A methionine lies on the face of a helix in bacterial saccharopine dehydrogenase, a nonpolar side chain flanked by arginines and acidic residues. That helix, together with the loop and strand that follow it, forms the site for a 66-residue minibinder. All the structures and binding effects described here are computed, and however plausible they look, none has been measured.

The target sequence is MKKVVVLGSGLVGSLIARDLAADGSLSVLAVDRSAQALAPLSGVANLATRVADLSSAAEVAAAVEGADVAVGAVPGFLGTATLRVLIEKRVPVADISFSPEDPFDLDAPAKAAGIPVVVDCGVSPGLSNLAAGRAAAELDPIESLRIFVGGLPVPRFWPYEYRSVFSPTDVVEEYTRPARVVENGRVVTHPALSEVEKIDFPGVGTLEAFLTDGLRTVIRTIPAPTMREKTLRYPGHAVLMRALRETGFFGGEPVEAGGVKVVPRALTEKLLFEKWRRPEDEEEFTLLVVVCEGIHAGKRTRITTRLLDRTDASTGATSMARTTGFPCAIAVRMILDGTIATPGVLPLELLGRDHAVYDRFRMELALRGVQMSEAHREVFPG

The starting binder is GSVMLKAKPRDEEDREDQHRLARRGIRYVAARGGNREALIEAARKVLIPGEDEVDVDELIRQAAAE

Co-folded model of the target and the binder:
């Protein structure tokens, strides 16, 4: 029986552990520093738990003893160090830590160790990269890549029509951090909340899209001279966020009010979190649309890939956890059966070049209730 | 209007792709020891419900022939 070790047991890590344990073909060990985070996994068949400090290289090494594959699901600031231990121990890995460091810094050591290191294997980055890689393999040349992604509550409540399972600090970064894009083959930075547009999405309605800094590895791996990644919200959200930013509510410097010094961003995040906290049973959905344009068989062609997923009513699993966790769990199974075997760092756009691998992800997602459309191709006047 | 959980097939190429993916799902579950009920369930999870008339028994036969 093959052994898988899941490093980190937060919302996404625990979903991955449950998924891998479910069919009884694998022995799964879930590891976290918090006994409380592990407690819900107690009594799950084929799944054991262990408390360990994953900031310790020695404890990571001990935890993965005898593992055939590992999952990296630690906080981003621990992700690169965790992967270095796994490479040193020659343990293949699928990772969703989304570390701020360049994942290709690990490519040479991963190749030397002879193991695949699948990185950023969530929804976006992740399935967005997979779709872009598939489309890029069919277009010669590829001329543009546009990624649209959002996780939104199904019910809409004034004023923000938004809920988040992430910290408000992480969400506020989307409204403040400049976005890298590719224009005329060059990386260019634009202010947050730029290029706002309204888009009709069949079966969903009209959403609002704005630039965010989510391209990551595709900037280096896909030769499109035009690239954008945009976050989706309900219409009207971006102007409210811009009004808060321009007023100074995201400012990091203390301001005196009523004899008290207050950091605006800290107060704003606390107030927004009260509005954005998802109630346990509130339905949410994930929409991903990847649009690639270029030349196919001598004709200007647009390839569109779409994923729409909702909260799993039967288990209560959020769509965010499903669409971030299931791609990683599927990558683990593909490593175990030898389908993913190439040594080195493997973001999903490199894997998506292989149509059989792309279809394997689609098939296994569908078996879990997550539909990612076959790429729809249309010839368009250029 | 409810939020859609699955994309709706648009033309014959889309339908053939859905059938091809369903046959792959059937083979995957069969290789893992799934009984006939599990094969039917796999096909139904991959197919878009209610849009096209699909003979699931024929898909299972086609998957077995591959």
């Amino acid at each position: 029986m093959k052994k898988v070790v899941v490093l980190g047991s937060g919302l996404v890590g625990s979903l991955i552990a449950r998924d891998l344990a479910a069919d009884g073909s694998l022995s799964v060990l879930a590891v976290d520093r918090s006994a409380q985070a592990l407690a819900p996994l107690s009594g799950v068949a084929n799944l054991a738990t262990r408390v360990a400090d994953l900031s310790s290289a020695a404890e990571v090494a001990a935890a993965v003893e005898g593992a055939d594959v590992a999952v990296g699901a630690v906080p981003g600031f621990l992700g690169t160090a965790t992967l270095r231990v796994l490479i040193e121990k020659r343990v293949p890995v699928a990772d969703i830590s989304f570390s701020p460091e360049d994942p290709f810094d690990l490519d040479a050591p991963a190749k030397a160790a002879g193991i695949p290191v699948v990185v950023d294997c969530g929804v976006s980055p992740g399935l967005s990269n997979l779709a872009a890689g598939r489309a890029a393999a069919e277009l010669d040349p590829i001329e543009s890549l546009r990624i649209f992604v959002g996780g939104l509550p199904v019910p809409r409540f004034w004023p923000y029509e938004y809920r988040s399972v992430f910290s408000p600090t992480d969400v506020v970064e989307e409204y403040t951090r400049p976005a890298r894009v590719v224009e005329n083959g060059r990386v260019v930075t634009h202010p947050a909340l730029s290029e706002v547009e309204k888009i009709d999405f069949p079966g969903v309605g009209t959403l609002e899209a704005f630039l965010t800094d989510g391209l990551r590895t595709v900037i280096r791996t896909i030769p499109a001279p035009t690239m954008r990644e945009k976050t989706l919200r309900y219409p009207g959200h971006a102007v409210l966020m811009r009004a808060l930013r321009e007023t100074g509510f995201f400012g990091g410097e203390p301001v005196e009010a009523g004899g008290v010094k207050v950091v605006p961003r800290a107060l704003t995040e606390k107030l927004l979190f009260e509005k954005w906290r998802r109630p346990e049973d509130e339905e949410e959905f994930t929409l991903l649309v990847v649009v690639c344009e270029g030349i196919h068989a001598g004709k200007r062609t647009r390839i569109t890939t779409r994923l729409l997923d909702r909260t799993d009513a039967s288990t209560g699993a959020t769509s965010m956890a499903r669409t971030t966790g299931f791609p990683c769990a599927i990558a683990v199974r593909m490593i175990l059966d030898g389908t993913i075997a190439t040594p080195g760092v493997l973001p999903l756009e490199l894997l998506g070049r292989d149509h059989a691998v792309y279809d394997r992800f689609r098939m296994e997602l569908a078996l879990r209730g997550v539909q990612m459309s076959e790429a729809h191709r249309e010839v368009f006047p250029g | 209007g409810s939020v859609m959980l699955k994309a709706k097939p648009r033309d014959e190429e889309d339908r053939e792709d859905q059938h091809r993916l369903a046959r792959r799902g059937i083979r995957y579950v069969a290789a893992r020891g799934g009984n006939r009920e599990a094969l039917i369930e796999a096909a139904r999870k991959v197919l878009i419900p209610g849009e096209d008339e699909v003979d699931v028994d024929e898909l299972i036969r086609q998957a077995a022939a591959e």

In the starting model, the binder's first helix lies against the target helix. Binder Asp17 and Arg20 form salt bridges with target Arg362 and Asp359, respectively, while binder Leu21, Arg24 and Tyr28 gather around the methionine, Met363. Tyr28 also hydrogen bonds to target Glu364 and rests on Leu367. From the binder's second helix, Lys45 and Val46 touch target Leu367 and Ala366, and their backbones hydrogen bond to Gln371. Each step edits the best design so far, called the template, and is judged against it.

The first step changes binder Val29 to Ala, and the predicted effect on binding is a large decrease. Val29 sits in the first helix and only grazes target Leu367, yet with alanine there the binder has no reliable placement on the target. So light a contact hardly explains the loss. The branched side chain may also fill space that keeps the binder's helices in position. The template keeps Val29.

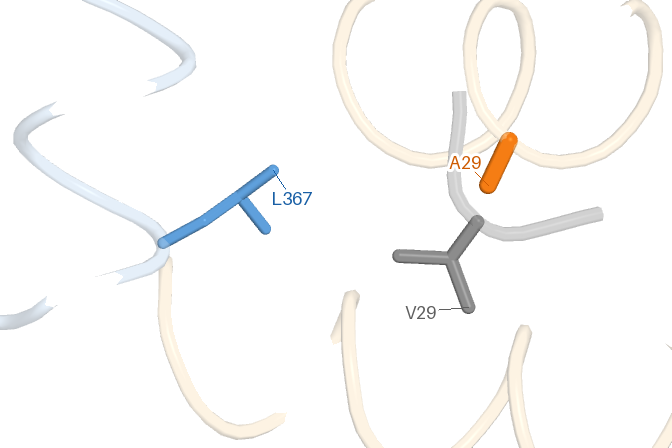
Binder Val29 to Ala near target Leu367, with the old side chain in gray, the new one in orange and the target in blue. Throughout, dashed lines are the polar contacts of just the one model drawn; some don't hold up in repeat predictions, and the text doesn't count them.

If the binder is given Ala42 to Leu, it is expected to bind the target much worse. Ala42, in the second helix, also just brushes target Leu367, and the leucine variant yields no dependable model of the complex. A larger nonpolar side chain can add packing where there is a cavity to fill, but here it probably crowds either the target or the binder's own core. Alanine stays.

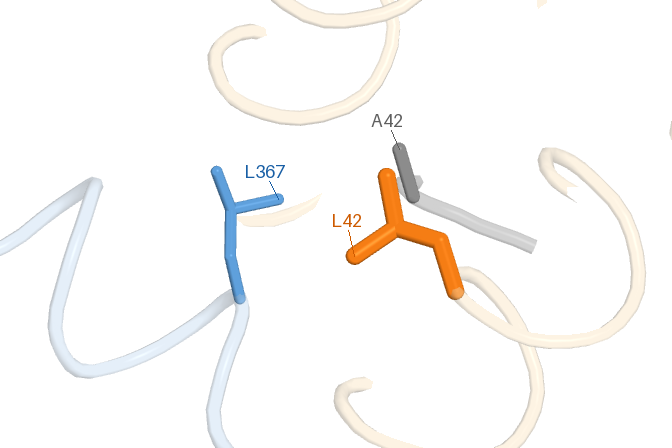
Binder Ala42 to Leu beside target Leu367.

Consider Asp17 to Asn, which sharply weakens predicted binding. From the first helix, Asp17 forms a salt bridge with target Arg362 and lies against the similarly charged Glu374. Asparagine keeps roughly the same shape but removes the charge, and the variant finds no settled position on the target. The likely lesson is that attraction to the arginine outweighs any repulsion from the glutamate. The edit is dropped.

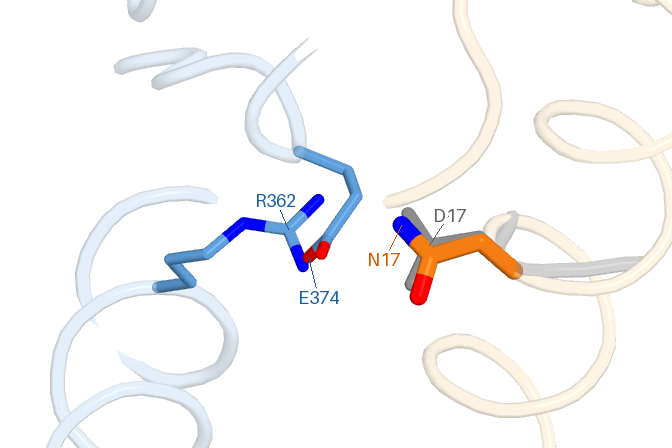
Binder Asp17 to Asn, laid onto the earlier design's pose, with target Arg362 and Glu374.

For Lys45 to Met, the computed change in binding is a steep fall. Lys45 rests on target Leu367 and hydrogen bonds to Gln371 through its backbone. Methionine could in principle do both, but the variant cannot be placed on the target with any confidence. The contacts leave this result unexplained, and the template retains lysine.

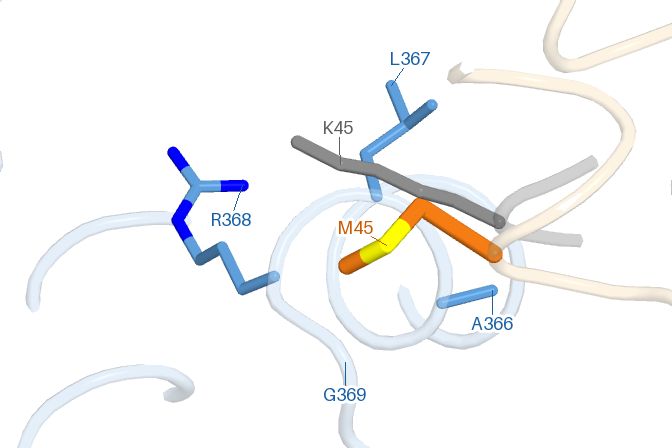
Binder Lys45 to Met with target Ala366, Leu367, Arg368 and Gly369.

With Ala7 changed to Thr, the binder is predicted to bind about as before. Position 7 lies in the binder's first strand, and neither residue makes a lasting contact with the target. Threonine generally suits a strand, but that brings no evident benefit here, so the template is unchanged.

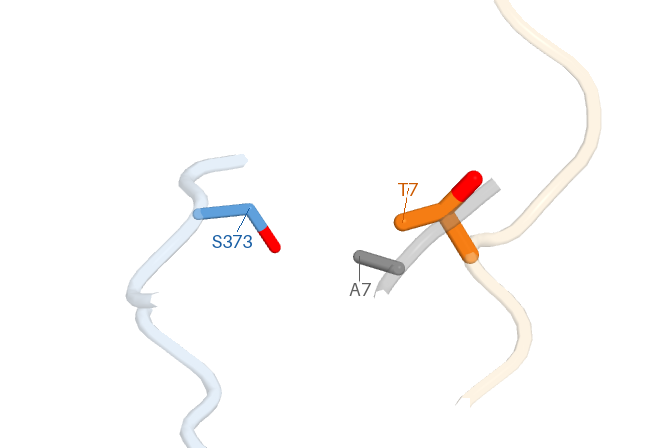
Binder Ala7 to Thr near target Ser373.

Next comes Arg10 to Ser, which improves predicted binding. This position is in the loop leading into the binder's first helix, and neither side chain holds a steady contact with the target. The binder does shift on the site, so the shorter side chain may allow it to settle differently, though no contact at position 10 accounts for the gain. The Ser10 design becomes the template.

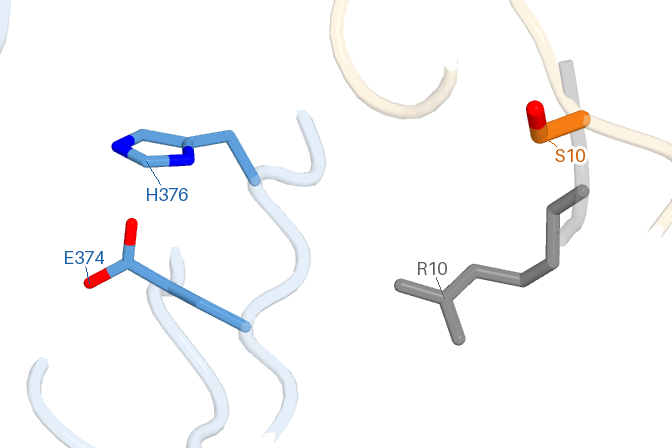
Binder Arg10 to Ser near target Glu374 and His376.

The modelled effect of Arg24 to Leu is an increase in binding. In the template, this first-helix arginine hydrogen bonds to the backbone of target Ala356 and lies against Arg360 and Met363. Leucine gives up the hydrogen bond and packs against Asp359 and Met363. A compact nonpolar side chain is a natural partner for methionine, and the edit also takes a positive charge away from target Arg360. Either effect could more than repay the lost bond. Leu24 joins Ser10 in the template.

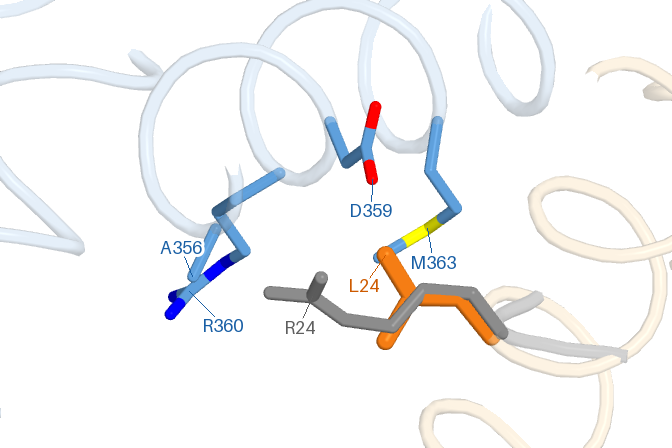
Binder Arg24 to Leu among target Ala356, Asp359, Arg360 and Met363.

If Leu21 is changed to Phe, the prediction is for far weaker binding. Both side chains reach from the first helix to the same target residues, Asp359, Arg362 and Met363. The difference appears a turn away, where binder Asp17 loses its salt bridge with Arg362 and also moves away from target Asp359. The bulkier ring probably disturbs the fit enough to separate the charged pair, which would agree with the earlier result at position 17. Leucine is retained.

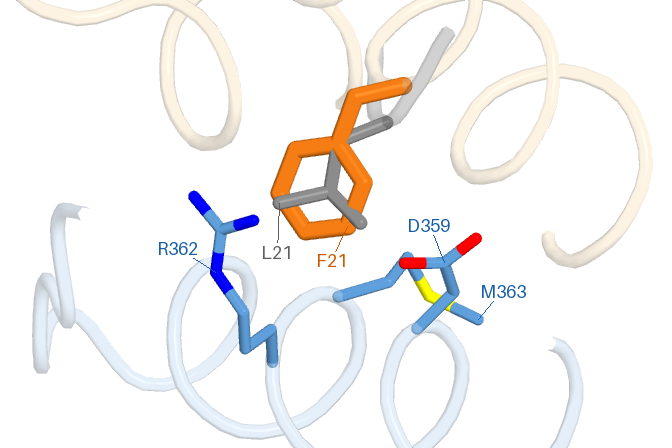
Binder Leu21 to Phe against target Asp359, Arg362 and Met363.

Take Ser2 to Lys, which leaves predicted binding essentially alone. The residue lies in the loop at the binder's amino terminus and has no regular contact with the target in either form. The added charge finds no partner there, and the edit is not carried forward.

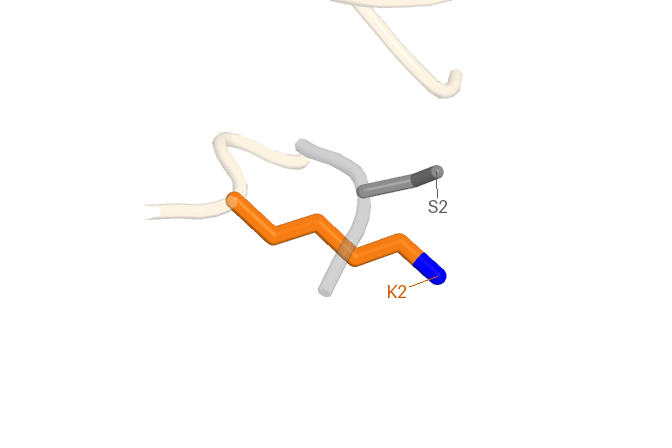
Binder Ser2 to Lys, with no target residue close enough to be drawn.

The following step pairs Arg15 to Lys with Glu53 to Leu, and the computed change in binding is negligible. Position 15 is in the binder's first helix and position 53 in its second strand, and neither engages the target before or after. One edit preserves a charge and the other removes one, but their separate effects are unknown. The template takes neither.

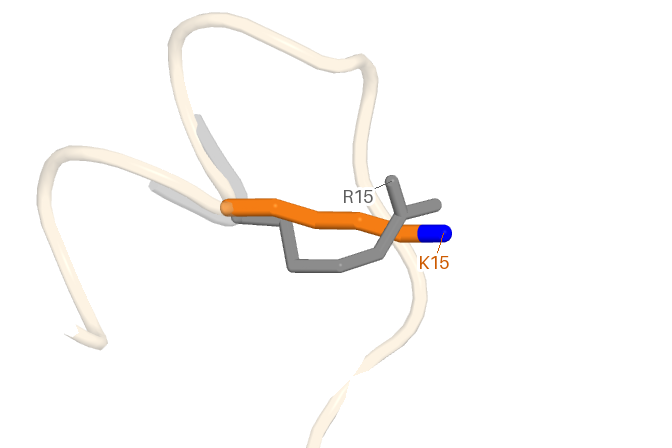
Binder Arg15 to Lys, with no target residue near enough to show.

Given Ala7 to Val, the binder is expected to bind much as the template does. Like threonine, valine is a branched residue comfortable in strands, and it too makes no sustained contact with the target. Position 7 appears to accept small side chains whether polar or not. Alanine remains.

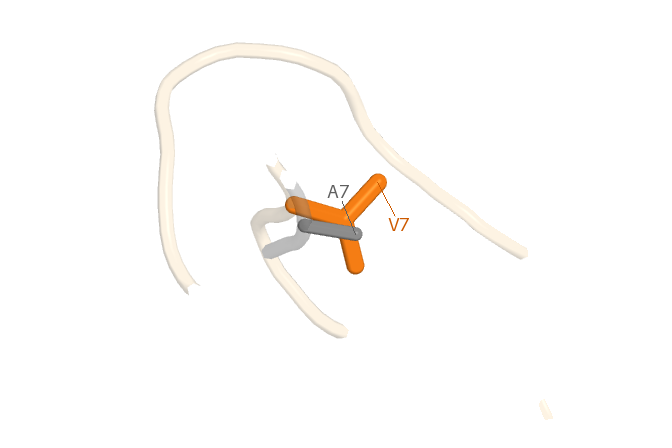
Binder Ala7 to Val, with no target residue within drawing range.

Now consider Val29 to Thr, which makes little difference to predicted binding. Threonine grazes target Leu367 just as valine does. The two have nearly the same branched shape, with a hydroxyl in place of a methyl group. Set beside the alanine result on an earlier template, this suggests that filling the space matters more than being wholly nonpolar. The template keeps valine.

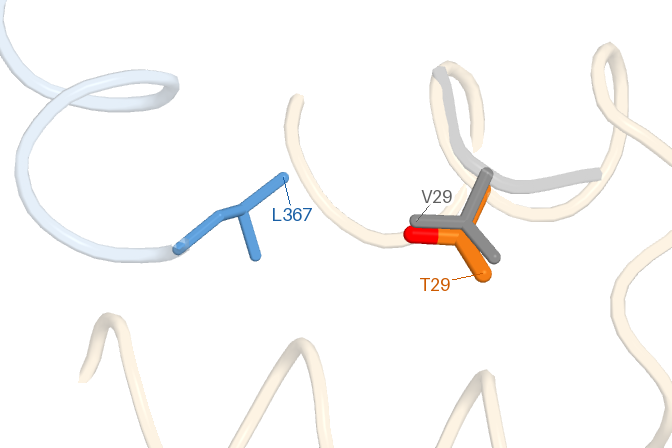
Binder Val29 to Thr next to target Leu367.

For Leu24 to Phe, the model reports no clear change in binding. The ring keeps leucine's packing against target Asp359 and Met363 and also reaches Arg360. Elsewhere, binder Val29 settles against target Leu367, and the backbone of binder Leu47 gains a hydrogen bond to Gln371. Position 24 seems to have room for a ring that position 21 does not, but additional contacts need not add up to a better design. Leu24 stays.

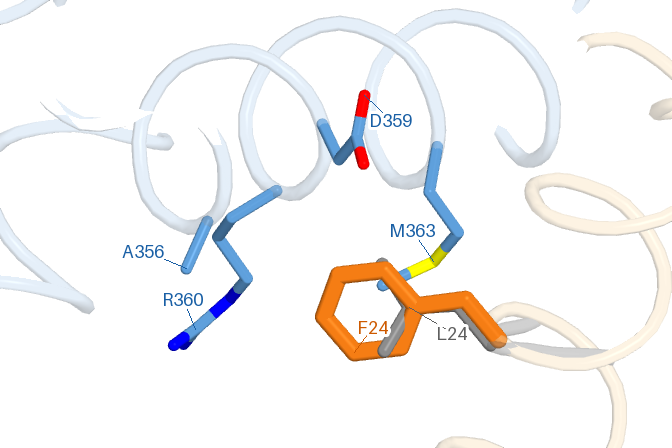
Binder Leu24 to Phe among target Ala356, Asp359, Arg360 and Met363.

If the binder receives both Arg20 to Ile and Leu21 to Asn, it is predicted to bind far worse. In the template, Arg20 forms a salt bridge with target Asp359 and a hydrogen bond with His355, while Leu21 packs against Asp359, Arg362 and Met363. The variant has no trustworthy bound arrangement. Isoleucine cannot make arginine's polar interactions, and asparagine is a poor substitute for leucine beside a methionine, so either edit or both could be responsible. Both are discarded.

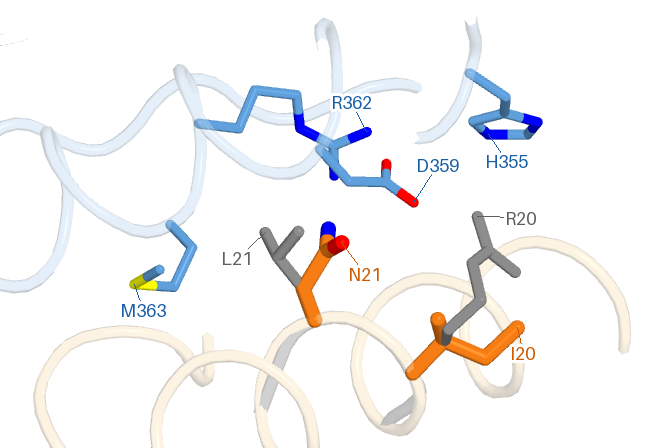
Binder Arg20 to Ile and Leu21 to Asn, laid onto the earlier design's pose, with target His355, Asp359, Arg362 and Met363.

Consider Pro9 to Phe together with Ser10 to Lys, a pair that strengthens predicted binding. Neither loop position touches the target consistently, before or after, but nearby binder Glu13 gains a hydrogen bond to target His376. A change in the loop's shape may position the start of the first helix better, although neither edit can be credited alone. The return of a positive charge at position 10 also cautions against blaming charge for the original arginine's poorer showing. Both edits enter the template.

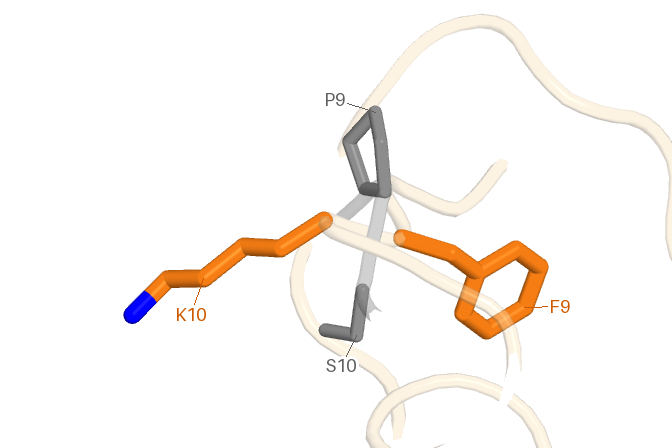
Binder Pro9 to Phe and Ser10 to Lys, with no target residue close enough to be drawn.

The predicted change in binding for Lys45 to Leu is close to none. Leucine preserves the packing on target Leu367 and the backbone hydrogen bond to Gln371. It loses the hydrogen bond that Lys45 makes to the Leu367 backbone in this template, and the bond between binder Glu13 and target His376 disappears too. A positive charge therefore seems dispensable at position 45, and why methionine fared so poorly on an earlier template remains unclear. Lysine is kept.

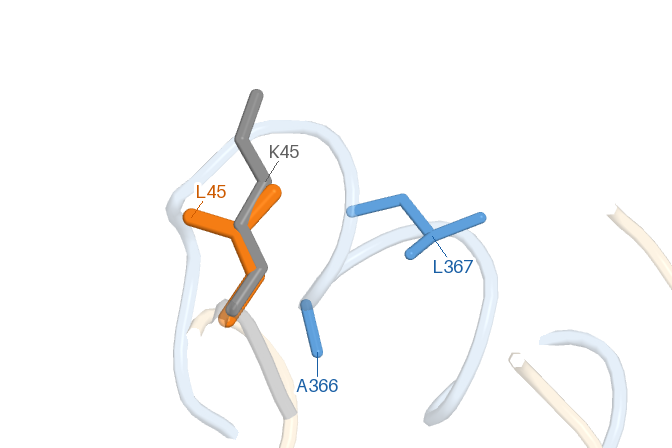
Binder Lys45 to Leu beside target Ala366 and Leu367.

The best design overall carries Pro9 to Phe, Arg10 to Lys (by way of serine) and Arg24 to Leu. It is predicted to bind far better than the starting binder, and its interface is modelled with confidence.

Its sequence is GSVMLKAKFKDEEDREDQHRLARLGIRYVAARGGNREALIEAARKVLIPGEDEVDVDELIRQAAAE

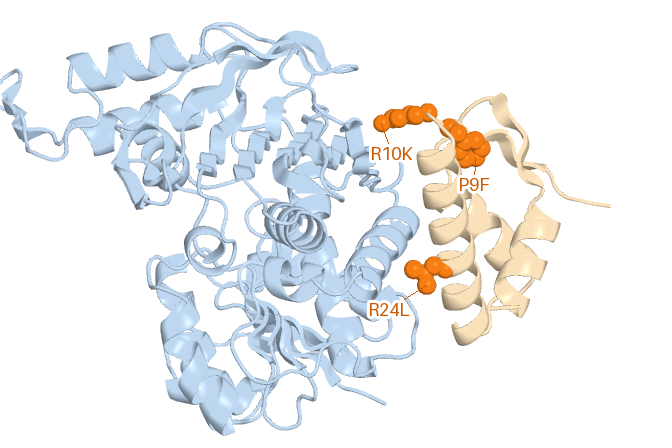
The whole final complex, with the target in pale blue, the binder in pale orange and the side chains that differ from the start as orange spheres.

For this target, the predictions favor a binder helix that combines matched charges with nonpolar packing. Position 17 needs a negative charge facing target Arg362, and the best design keeps an arginine at position 20 facing Asp359. Between those two target residues, leucine fits at position 21. Position 24 favors a nonpolar side chain against Met363, with leucine and phenylalanine doing about equally well. Tyr28, which is never varied, spans target Met363 and Leu367 and hydrogen bonds to Glu364.

At one end of the site, binder positions 45 and 46 offer backbone hydrogen bonds to target Gln371, with lysine or leucine acceptable at 45. Near target Leu367, position 29 suits a small branched residue and position 42 does better with alanine than with leucine. Toward the other end, the loop bearing Phe9 and Lys10 appears to help indirectly, and binder Glu13 reaches target His376. The predictions argue against neutralizing position 17, adding bulk at 21 or 42, trimming 29 to alanine, placing methionine at 45, or giving up Arg20 and Leu21 together.